# Nanobody mutations against an ArsR-type helix-turn-helix protein

This site on an HTH arsR-type domain-containing protein posed a problem of mixed chemistry: leucine, alanine and proline lay among charged residues, so a binder had to cover nonpolar surface without stranding polar groups away from water. All structures and binding effects here were computed, and none was measured.

Target sequence: MRSSNETSRDQPEEAAAPSDLLHDLRPHAALAVRLLKAMAHEERLLILCRLLAGECSAGELARDSALSQSAFSQHLTVLRGEGLVTSRKEAQTVFYSLARPDVADILYVLKRSCGA

Starting nanobody: EVQLVESGGGLVQPGGSLRLSCAASGFNIGSGNYIGWVRRAPGKGEELVARILPMFDVTYYADSVKGRFTISADISKNTAYLQMNSLRVEDTAVYYCARTRIGDDPNLANVIWGQGTLVTVSS

Numbering is sequential along each chain and follows no antibody scheme. All mutations were made in the binder, each round building on the best design so far, the incumbent.

## Round 1: M55K/F56Y

In CDR2, M55 lay against target A104, D105 and Y108, and F56 against target L52, A104, L107, Y108 and K111. In terms of predicted binding, M55K/F56Y was an improvement over the start and became the incumbent.

K55 formed a salt bridge with target D105, while Y56 hydrogen-bonded to it and kept contact with A104 and Y108. Pairing with the carboxylate may have outweighed the lost packing, though neither mutation was tested alone.

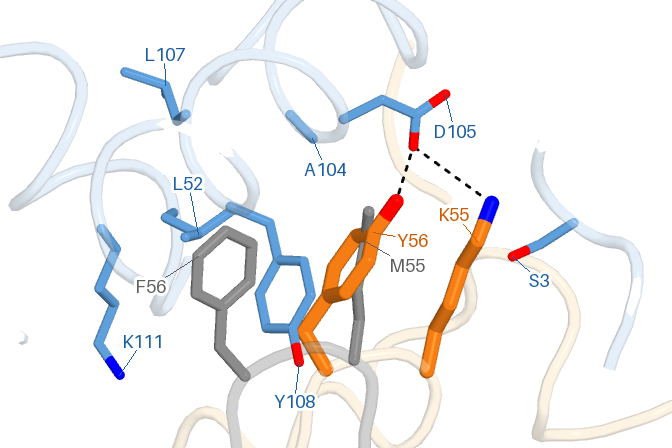
M55K/F56Y near target A104, D105 and Y108, with old side chains gray, new ones orange and target residues blue. In every panel, a dashed line is a polar contact in that particular model; the description keeps to bonds found in a majority of the models.

## Round 2: Y34I/R51H

Y34 in CDR1 hydrogen-bonded to the target backbone at L51 and L52, and R51 in CDR2 did so at A53. Against the incumbent, Y34I/R51H was predicted to leave a far poorer binder.

No reliable pose emerged. The shorter side chains may have failed to preserve those bonds, and isoleucine has no hydroxyl to offer.

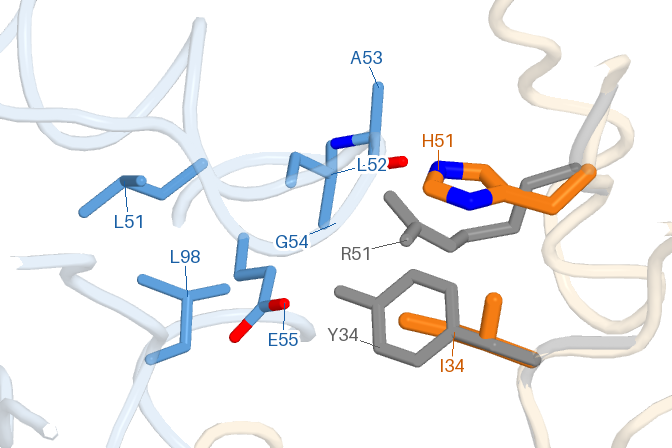
Y34I/R51H beside target L51, L52 and A53.

## Round 3: Y34I/K55T/P106Y

Y34 bonded to the target backbone, K55 paired with target D105, and P106 in CDR3 rested on target strand residues T86 and R88. The model suggested that Y34I/K55T/P106Y left affinity much lower than before.

The variant's placement was uncertain. Lost polar bonds or added bulk beside the strand could have been responsible.

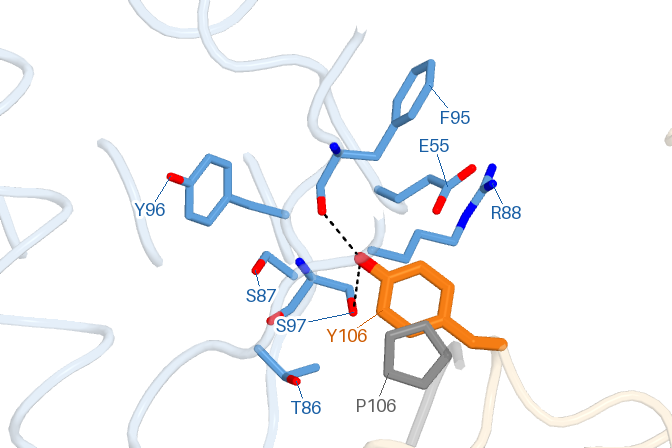
P106Y beside target T86, S87 and R88.

## Round 4: Y34S/K55R/P106S

Besides its bonds, Y34 covered target L52, A53 and G54, while K55 met target D105 and P106 the strand. The predicted grip of Y34S/K55R/P106S loosened sharply.

New contacts could not be assigned. Arginine preserved the positive charge, so losing the tyrosine and proline rings seemed the likelier cause.

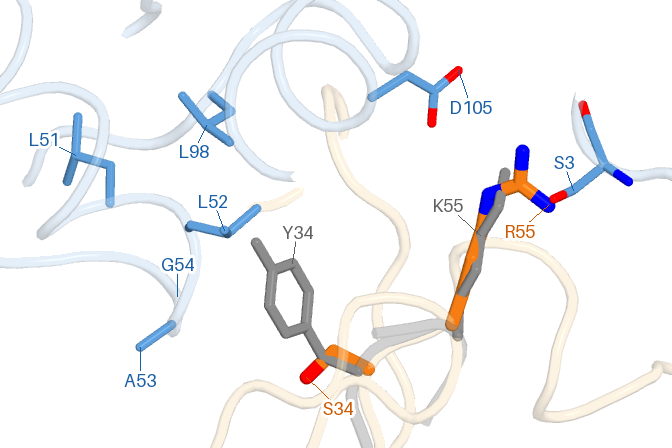
Y34S/K55R with target L51, L52 and D105.

## Round 5: R51K/K55T/Y56N

R51 bonded to the backbone of target A53, K55 and Y56 engaged target D105, and Y56 also leaned on target A104 and Y108. According to the model, R51K/K55T/Y56N likely diminished binding greatly.

The complex had no dependable geometry. Shortening these CDR2 side chains together plausibly cost both polar reach and aromatic packing.

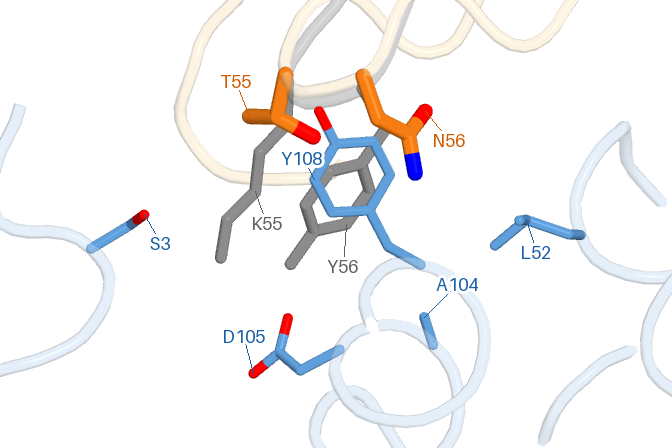
K55T/Y56N near target A104, D105 and Y108.

## Round 6: Y34F/R51K/N107L

Y34 and R51 held the target backbone from L51 to A53, while N107 in CDR3 bonded to that of target S87 and touched R88. For predicted binding, Y34F/R51K/N107L was a long step backward from the incumbent.

The binder could not be placed with confidence. Keeping the ring at 34 and the charge at 51 was not enough, suggesting that specific hydrogen-bonding groups mattered.

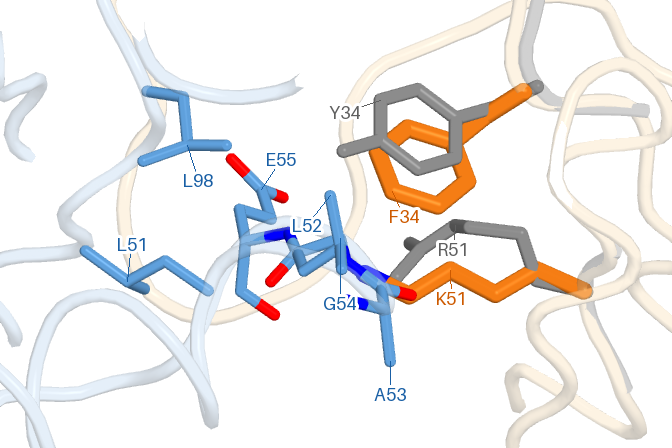
Y34F/R51K beside target L51, L52, A53 and G54.

## Round 7: Y34T/Y56L

Both tyrosines combined packing with hydrogen bonding, Y34 around target L52 and Y56 around target D105. Y34T/Y56L was expected to make a much poorer binder than the incumbent.

Its contacts remained unresolved. Threonine's hydroxyl probably sat too close to its own backbone to stand in for tyrosine's, and leucine lacked a flat aromatic face.

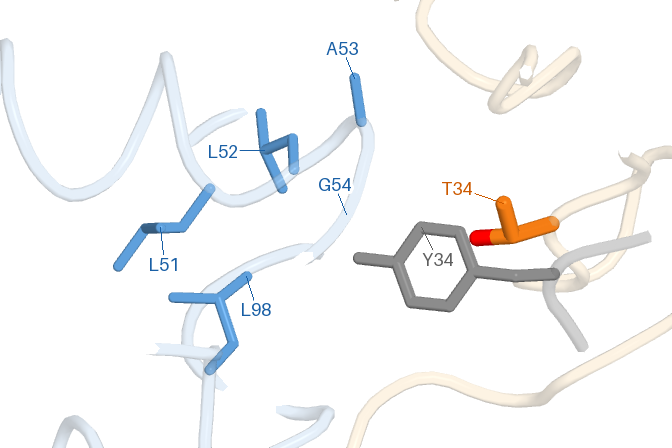
Y34T near target L51, L52 and A53.

## Round 8: N28T/Y56F/P106G

N28 in CDR1 had no lasting target contact, Y56 bonded to target D105, and P106 lay on target T86 and R88. The model put affinity far lower after N28T/Y56F/P106G.

No pose was trustworthy. Glycine may have freed a loop that proline had stiffened, although its effect could not be separated from the others.

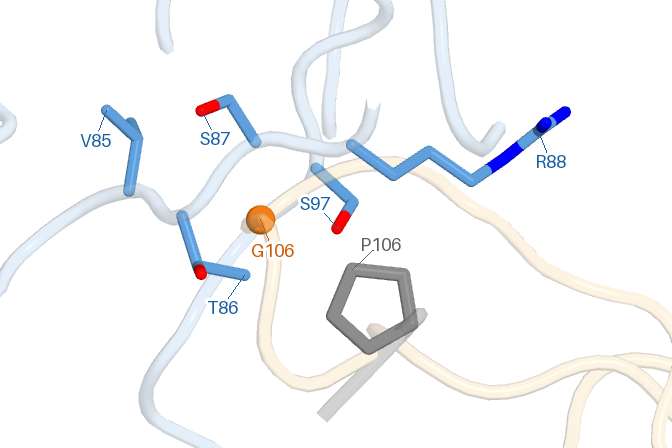
P106G beside target T86, S87 and R88.

## Round 9: R51T/I102F/P106D

R51 bonded to target A53, I102 in CDR3 touched target P101, and P106 met the target strand. The modelled grip of R51T/I102F/P106D loosened greatly.

The binding arrangement was unclear. Lost reach at 51, crowding at 102 and a charge replacing proline's nonpolar ring were all possible costs.

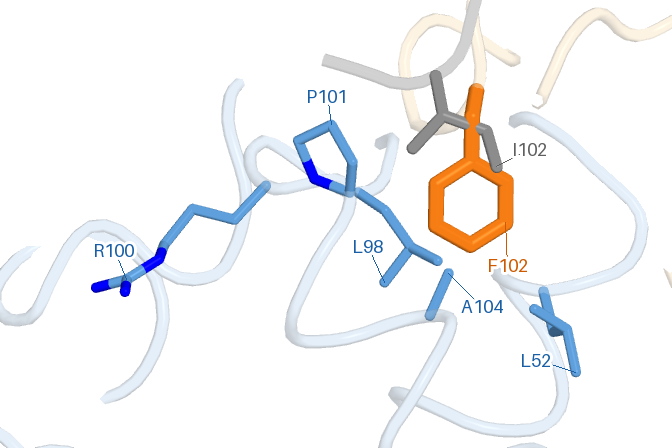
I102F among target L98, R100 and P101.

## Round 10: I102W/G103P

I102 rested on target P101, and its neighbour G103 shared a backbone-to-backbone hydrogen bond with target L98. By the model's account, I102W/G103P likely weakened binding severely.

The prediction settled on no clear interface. Proline lacks an amide hydrogen and restricts the backbone, so it may have distorted CDR3, and tryptophan may have been too large.

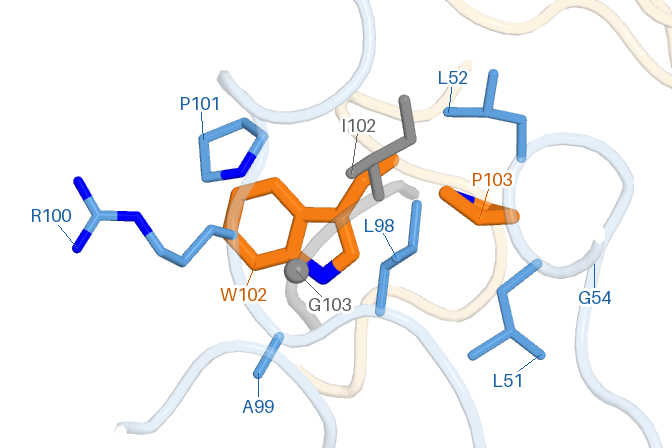
I102W/G103P near target L98, A99 and P101.

## Round 11: R51H/V58I/N107D

R51 bonded to target A53 and touched G54, V58 in CDR2 covered target L52 and A53, and N107 bonded to target S87. In computed binding, R51H/V58I/N107D was a large step backward.

H51 kept the backbone bond but lost target G54, I58 packed as valine had, and I102 gained target R100. D107 lost the S87 bond and only grazed target R88. Asparagine's amide may have suited this strand better than a carboxylate, despite the nearby positive charge.

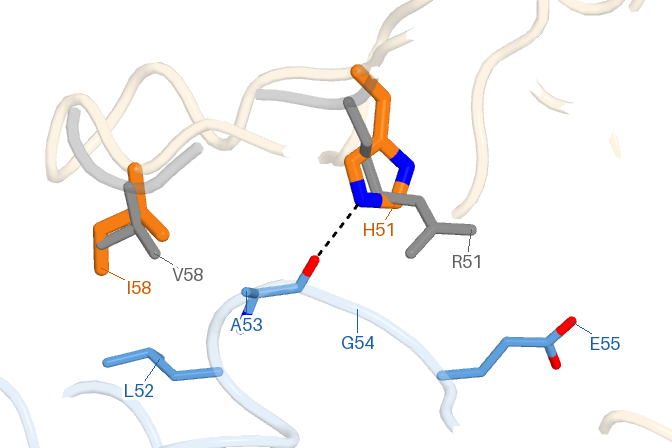
R51H/V58I beside target L52, A53 and G54.

## Round 12: I102A/N107I

I102 contacted target P101, and N107 engaged target S87 and R88. Against the incumbent, I102A/N107I was predicted to give a far poorer binder.

No contacts could be read reliably. Alanine presumably covered too little surface, while isoleucine's side chain could not replace the hydrogen bond.

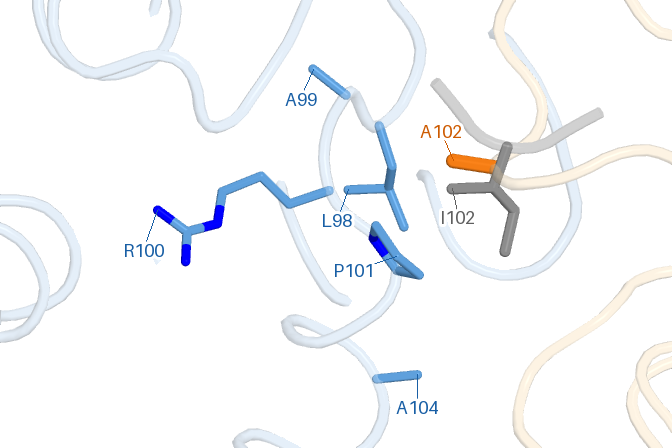
I102A near target L98, R100 and P101.

## Round 13: N28T/G32Y/T100Y

N28 and G32 in CDR1 and T100 in CDR3 all lacked consistent target contacts. The model suggested that N28T/G32Y/T100Y left affinity higher than before, and the variant became the incumbent.

Y32 lay on target P101 and D105 and hydrogen-bonded to the latter, Y100 bonded to the backbone of target E55, and T28 stayed unengaged. I102 gained target L98 and R100, while the K55 salt bridge and N107 backbone bond disappeared. The wider interface probably compensated for those losses.

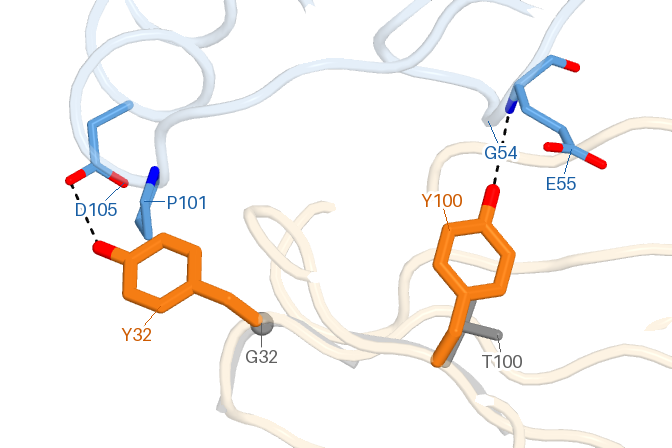
G32Y/T100Y with target E55, P101 and D105.

## Round 14: Y32I/N107L

Y32 engaged target P101 and D105, whereas N107 now only brushed target R88. The predicted grip of Y32I/N107L loosened drastically.

The pose became uncertain. Losing the tyrosine's ring and hydroxyl was a plausible cause, though leucine at 107 may have contributed.

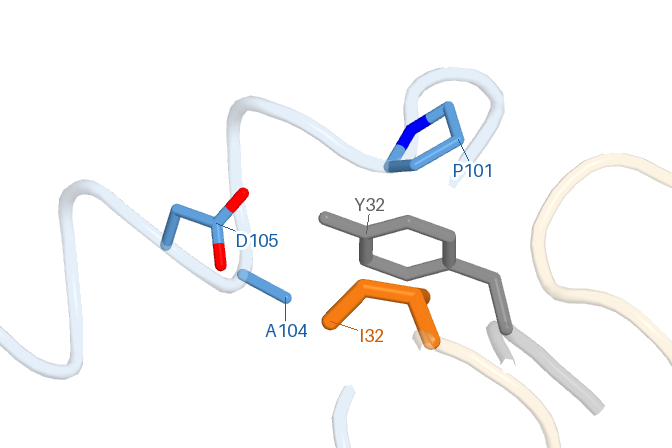
Y32I near target P101, A104 and D105.

## Round 15: Y32R/Y56V/G103Y

Y32 and Y56 both bonded to target D105, and G103 to the backbone of target L98. The calculations indicated that Y32R/Y56V/G103Y likely diminished binding greatly.

No convincing complex resulted. Any attraction between arginine and target D105 apparently could not offset the lost rings or new bulk at 103.

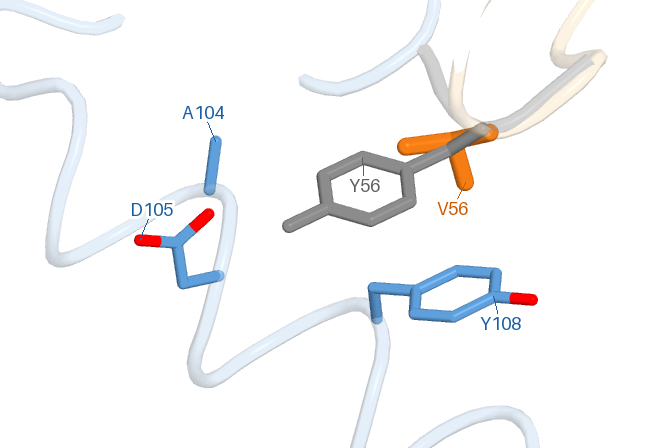
Y56V beside target A104, D105 and Y108.

## Round 16: L53I/Y56D

L53 in CDR2 touched target L52, and Y56 engaged target D105 and Y108. In predicted binding, L53I/Y56D fell far behind the incumbent.

The new side chains could not be located confidently. Aspartate may have been repelled by target D105, and isoleucine's different branching may have disturbed packing.

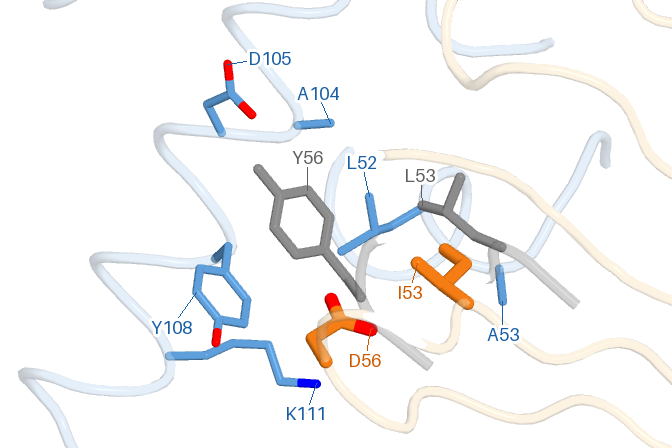
L53I/Y56D with target L52, D105 and Y108.

## Round 17: Y56F/V58I/Y100T

Y56 bonded to target D105, V58 lay on target L52 and A53, and Y100 bonded to the backbone of target E55. Y56F/V58I/Y100T was predicted to leave a better binder and replaced the incumbent.

F56 rested on target A104, D105 and Y108, I58 retained valine's partners, and T100 made no regular contact. N107 regained its bond to target S87, while G103 lost its bond to target L98. Closer nonpolar packing may have helped, but the contacts did not clearly explain the gain.

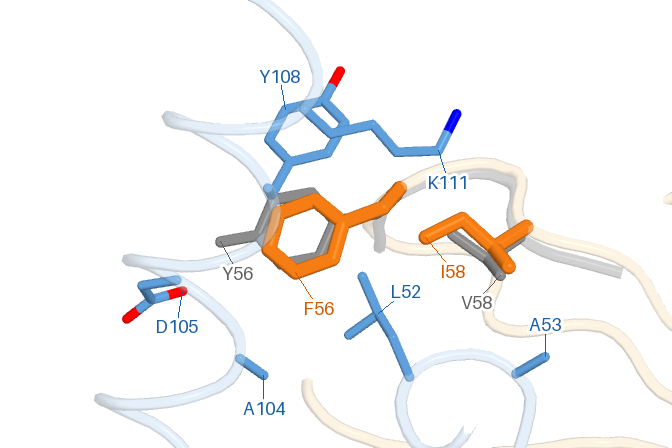
Y56F/V58I near target L52, A53, A104 and Y108.

## Round 18: S31G/Y32N/I58V

S31 in CDR1 had no stable target partner, Y32 engaged target P101 and D105, and I58 covered target L52 and A53. The model suggested that S31G/Y32N/I58V left affinity lower than before.

G31 stayed unengaged, V58 kept the same partners, and N32 touched only target P101. K55 recovered its salt bridge, but I102 lost target L98 and R100. Reduced packing at and around position 32 probably contributed, as may the smaller side chain at 58.

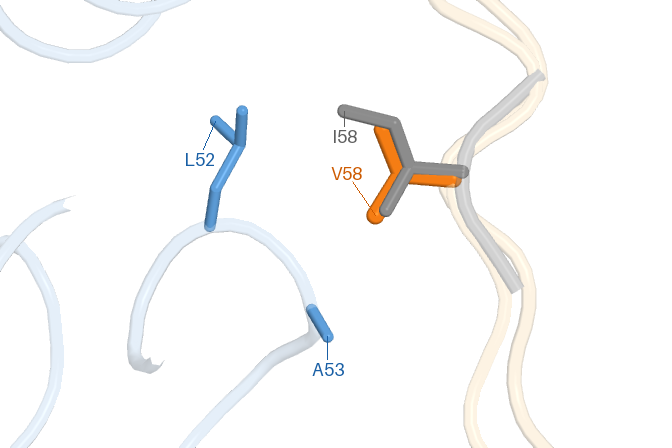
I58V beside target L52 and A53.

## The resulting design

The best design came from round 17. It differed from the start by N28T/G32Y/M55K/V58I and was predicted to bind far better, with a confidently modelled interface.

Final sequence: EVQLVESGGGLVQPGGSLRLSCAASGFTIGSYNYIGWVRRAPGKGEELVARILPKFDITYYADSVKGRFTISADISKNTAYLQMNSLRVEDTAVYYCARTRIGDDPNLANVIWGQGTLVTVSS

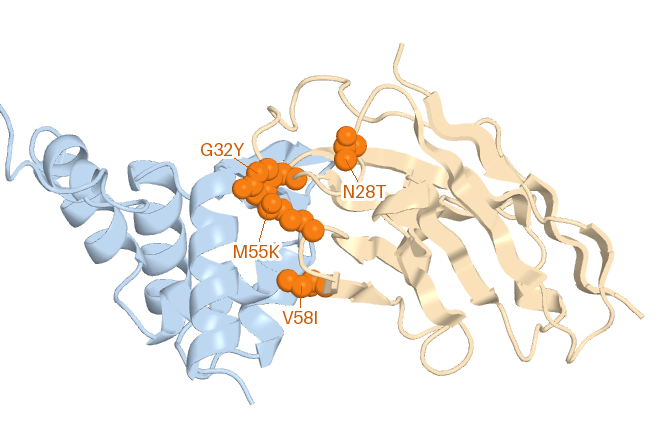
The final complex, with the target pale blue, the binder pale orange and side chains differing from the start as orange spheres.

## What the predictions favored

The predictions favored long hydrogen-bonding side chains, binder Y34 and R51, against the target backbone from L51 to A53, with aliphatic binder L53 and I58 alongside. The target helix spanning P101 to Y108 suited aromatic rings: tyrosine at binder position 32, reaching target D105, and phenylalanine or tyrosine at 56. The K55 salt bridge appeared dispensable. In CDR3, the preferred set was nonpolar I102 on target L98, R100 and P101, glycine at 103, and rigid P106 and the N107 amide on the target strand.

The changes to avoid were replacing Y34 or R51, removing the rings at 32 or 56, placing an acid near target D105, and altering those CDR3 residues. Each accompanied weaker predicted binding, but always with other mutations, so its individual cost remained an inference.